Researcher: The target is a class-III aminotransferase family protein from Mycobacterium: MIEADGLIARAAEYGRYLRARLDELAAEFPGLVLDVRGRGLMCAFSLPTTTDRDELIRRLWQRRVIVLPSGSDSVRFRPALTVSRAEIDEAAEAVRHAVEDLA

The starting nanobody, numbered sequentially like the target, is: QVQLQESGGGLVQAGGSLRLSCAASGSTEPFDFSGWYRQAPGKQRELLASIFGTDLKLYADSVKDRFTISRDNAKNTVYLQINSLKPEDTAVYYCNSIRSVNEDGAEEYWGQGTQVTVSS

Where do they meet?

Modeller: Binder CDR2 covers target I57, R58, W61 and P69, while CDR3 reaches target R39 and R78. These structures and outcomes are all predictions, with no binder made or tested.

Researcher: What does D104Y do? This CDR3 aspartate forms a salt bridge with target R39.

Modeller: Computed binding goes up, making this the current lead. The tyrosine lies against target R39 and M42, so broad packing apparently outweighs the charge pair.

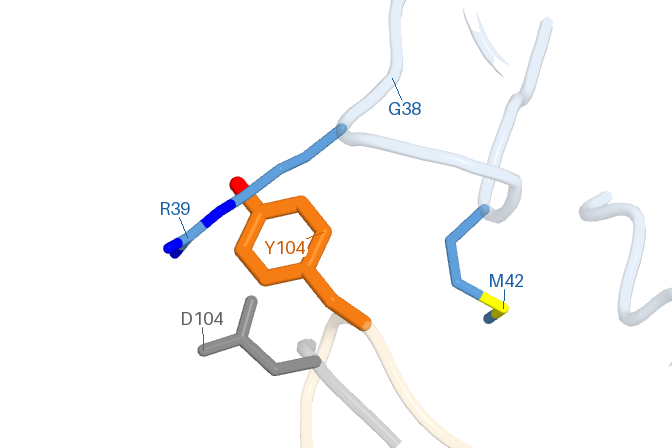
D104Y beside target G38, R39 and M42, with the old side chain gray, the new one orange and the target blue. Throughout, dashed lines are the polar contacts of just the one model drawn; the description keeps to bonds found in a majority of the models.

Researcher: And T28D/S34T/A106D? The CDR1 pair has no steady contact; A106 in CDR3 rests on target R78.

Modeller: Computed binding is about level, so the lead stays. D106 pairs with target R76 and R78, and the other two remain uninvolved. New salt bridges need not bring a net gain.

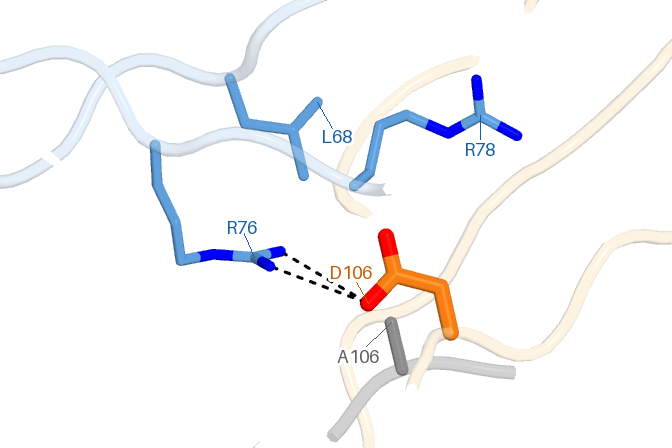
A106D with target L68, R76 and R78.

Researcher: What about F33I/L58N/S100Q? In CDR1, F33 touches target I66 and L68; in CDR2, L58 touches target R58 and W61; in CDR3, S100 hydrogen-bonds to target R76.

Modeller: Computed binding goes down. I33 keeps only target L68, N58 only W61, and Q100 moves to M42. Thinner hydrophobic packing may be responsible, though no mutation is isolated.

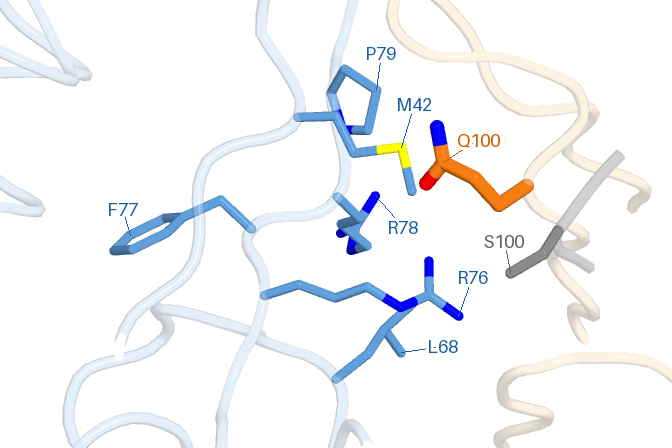
S100Q among target M42, L68, R76 and R78.

Researcher: Consider N102T/G105R/A106D in CDR3. N102 has no steady partner, G105 grazes target M42, and A106 rests on target R78.

Modeller: Up goes computed binding, and all three join the current lead. D106 bridges target R76 and R78, T102 brushes R76, R105 has no steady partner, and binder E103 gains a hydrogen bond to target S70. Since A106D brought no gain in different company, the credit belongs to the combination.

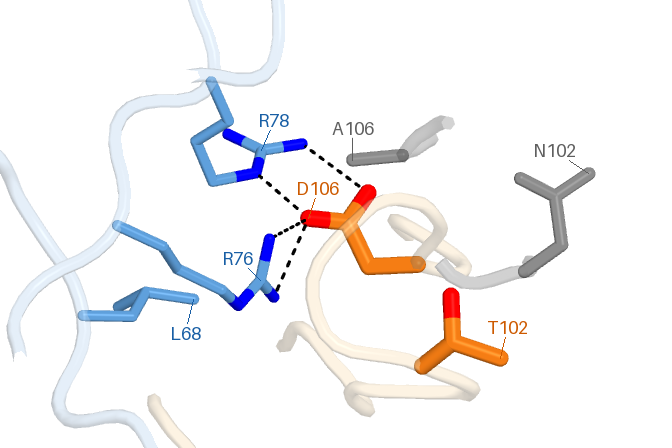
A106D and N102T near target L68, R76 and R78.

Researcher: T54P changes a CDR2 residue that just brushes target P69. What happens?

Modeller: Computed binding hardly moves, and the lead stands. The proline has no steady contact, and gains and losses elsewhere seem to cancel.

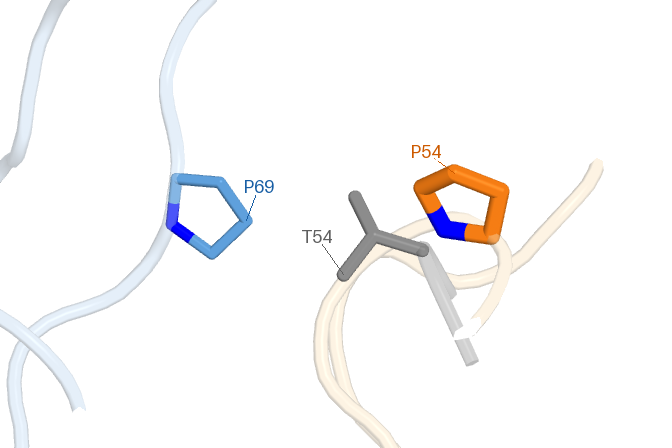
T54P beside target P69.

Researcher: And Y104L? The tyrosine covers target G38, R39 and M42.

Modeller: Computed binding goes down. Leucine keeps target G38 and M42 but loses R39, suggesting that a flat ring suits the arginine better.

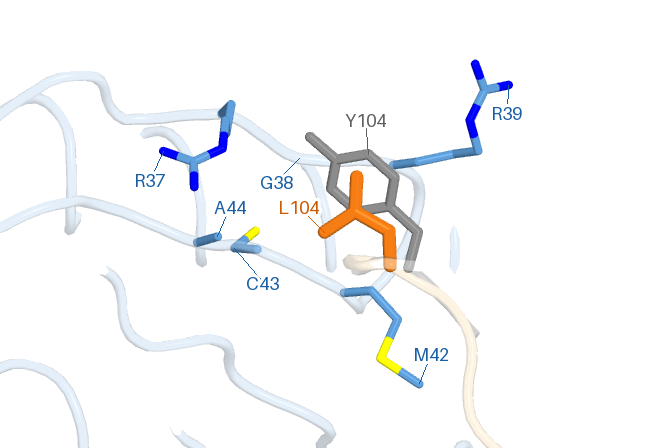
Y104L with target G38, R39 and M42.

Researcher: How does E29R/K57P/S100Q fare? E29 in CDR1 and K57 in CDR2 lack steady contacts; S100 hydrogen-bonds to target R76.

Modeller: Computed binding goes up, and this becomes the current lead. Q100 hydrogen-bonds to target S70 and packs against R76, which also gains a salt bridge from binder D32. R29 and P57 have no steady partners but might shape the loops. S100Q also appeared in a weaker-predicted design, so context probably matters.

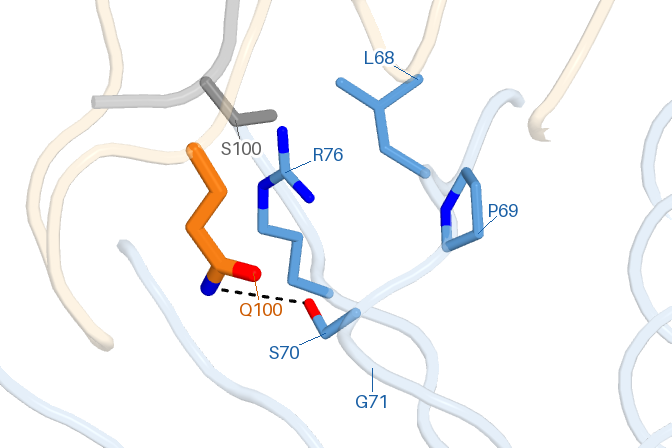
S100Q near target P69, S70 and R76.

Researcher: What of D32R/F52Y/D106E? D32 in CDR1 pairs with target R76, and D106 with R76 and R78. F52 in CDR2 contacts target I57, W61, I66, L68 and P69.

Modeller: Computed binding goes down sharply. E106 keeps both bridges, but R32 only grazes target P69. Y52 hydrogen-bonds to the target V67 backbone while losing I66 and L68. Replacing an acid beside target R76 with a like charge is a plausible cost.

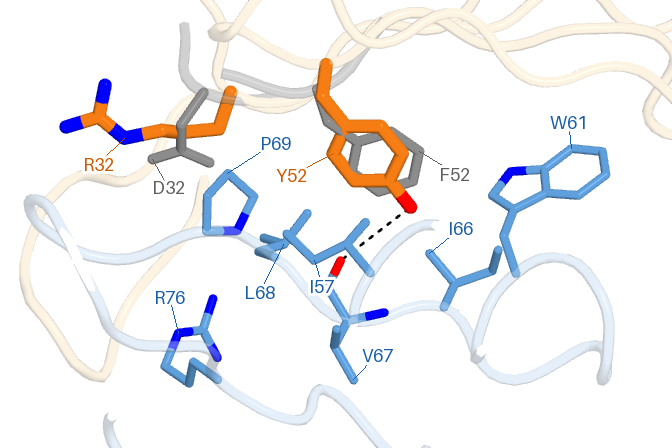
F52Y and D32R with target I57, W61, V67, P69 and R76.

Researcher: And D32M/L58M/D106E? The aspartates hold those same bridges, and L58 lies on target R58 and W61.

Modeller: Computed binding goes down a long way. M58 and E106 retain their partners, whereas M32 trades the bridge for packing on target L68. That suggests the acid at 32 matters, without isolating it.

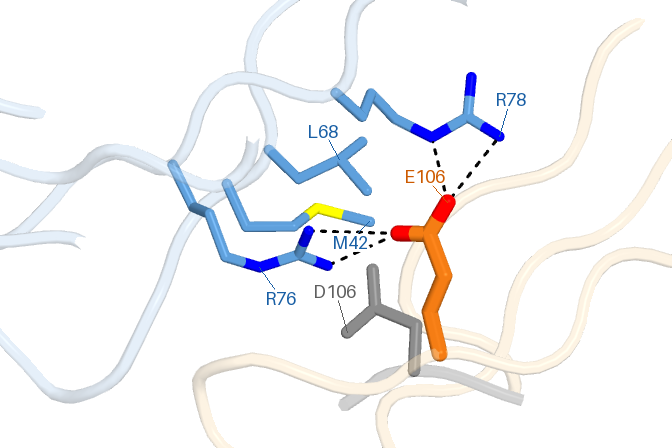
D106E with target M42, L68, R76 and R78.

Researcher: What does E108W do? This CDR3 glutamate pairs with target R78.

Modeller: It sends computed binding down steeply. Tryptophan packs on target R78, but the salt bridge disappears, as does binder I98's contact with that arginine. Bulk seems a poor substitute for charge here.

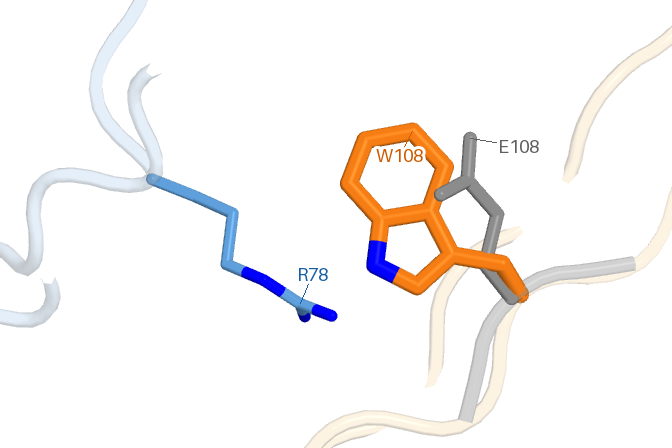
E108W beside target R78.

Researcher: Take D32S/D106Y/E108K. These acids pair with target R76, R78 or both.

Modeller: Computed binding goes down heavily. There is no reliable pose from which to read contacts, but the arginines presumably miss their acidic partners.

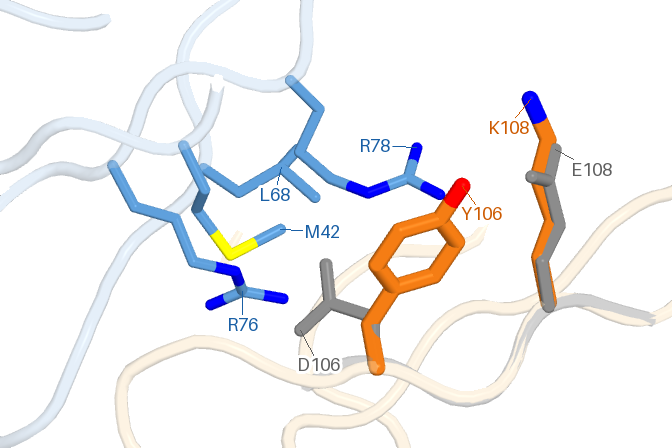
D106Y and E108K, overlaid on the earlier design's pose, with target M42, L68, R76 and R78.

Researcher: How about I98W? This CDR3 isoleucine sits against target L68 and R78.

Modeller: Computed binding goes far down. Tryptophan touches both, yet binder Y59, Q100 and E103 lose polar links to target W61, S70 and R37, respectively. The large ring may displace its surroundings.

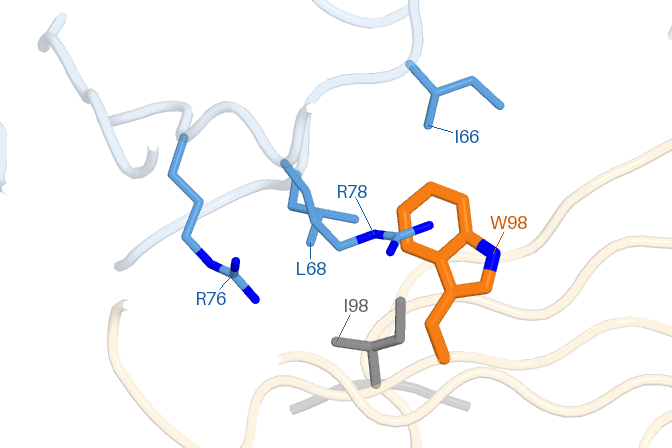
I98W among target I66, L68, R76 and R78.

Researcher: And D55S/R99L/R105E? D55 in CDR2 has no steady partner; in CDR3, R99 skims target R76 and R105 skims target M42.

Modeller: Computed binding goes down. S55 and L99 have no steady contacts, and E105 still skims target M42. The contacts don't explain the drop.

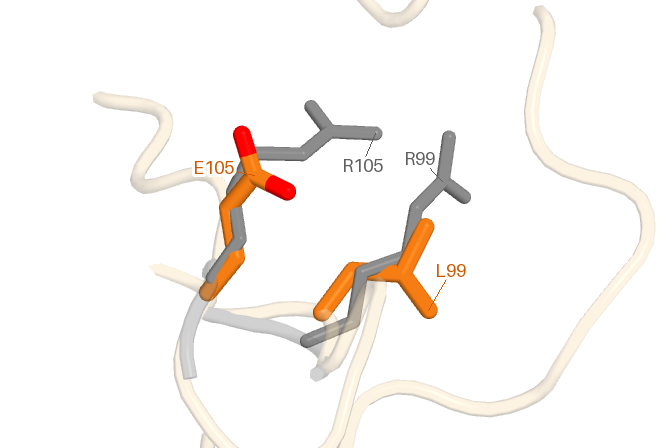
R105E and R99L, with no target residue close enough to draw.

Researcher: What about I98K, replacing the isoleucine on target L68 and R78?

Modeller: Down goes computed binding. Lysine keeps target L68 but leaves R78, perhaps through charge repulsion. Together with the tryptophan result, this suggests a compact hydrophobic residue fits best.

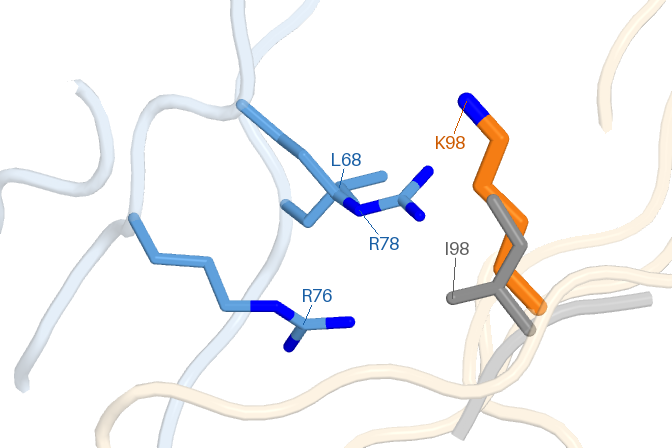
I98K with target L68, R76 and R78.

Researcher: Consider F52I/L58F/D106E. F52 spans the target's hydrophobic patch, L58 touches target R58 and W61, and D106 bridges target R76 and R78.

Modeller: Computed binding holds roughly steady, so the lead remains. I52 loses target I66, F58 adds target I57, and E106 keeps both bridges. The hydrophobic swaps may offset each other, and glutamate at 106 looks tolerable.

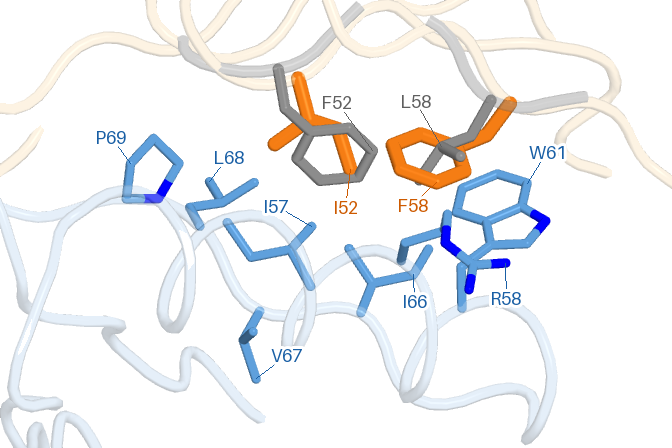
F52I and L58F with target I57, R58, W61, I66, L68 and P69.

Researcher: And S50V/F52M/R99D? In CDR2, S50 touches target W61 and F52 spans the patch; R99 skims target R76.

Modeller: Computed binding goes down. V50 keeps target W61, D99 has no steady contact, and M52 retains only target P69. Lost packing is a likely cause, although both designs replacing R99 fare worse.

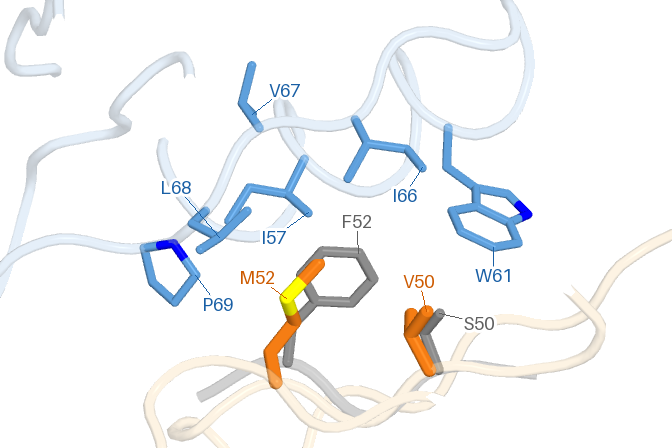
F52M and S50V with target I57, W61, I66, L68 and P69.

Researcher: Which design is best overall?

Modeller: The one carrying E29R/K57P/S100Q/N102T/D104Y/G105R/A106D, whose computed binding is far above the start's, with a confidently predicted interface: QVQLQESGGGLVQAGGSLRLSCAASGSTRPFDFSGWYRQAPGKQRELLASIFGTDLPLYADSVKDRFTISRDNAKNTVYLQINSLKPEDTAVYYCNSIRQVTEYRDEEYWGQGTQVTVSS

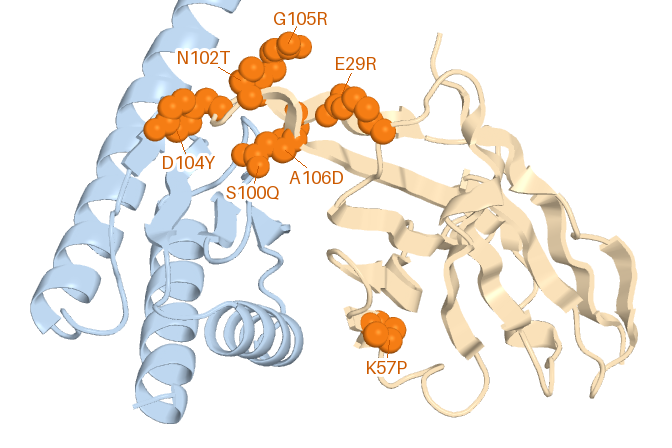
The final complex, with the target pale blue, the binder pale orange and the mutated side chains as orange spheres.

Researcher: What does this target want from a binder?

Modeller: The predictions favor hydrophobic cover for target I57, W61, I66, L68 and P69, chiefly from binder F52, helped by F33, L56 and L58. They favor acids at binder 32, 106 and 108 facing target R76 and R78, an aromatic ring at 104 over target R39, and compact isoleucine at 98. In the best design, binder Q100 and E103 add polar links to target S70 and R37. They disfavor removing or reversing the acids facing target R76 and R78, putting bulk or positive charge at 98, and thinning the hydrophobic cover.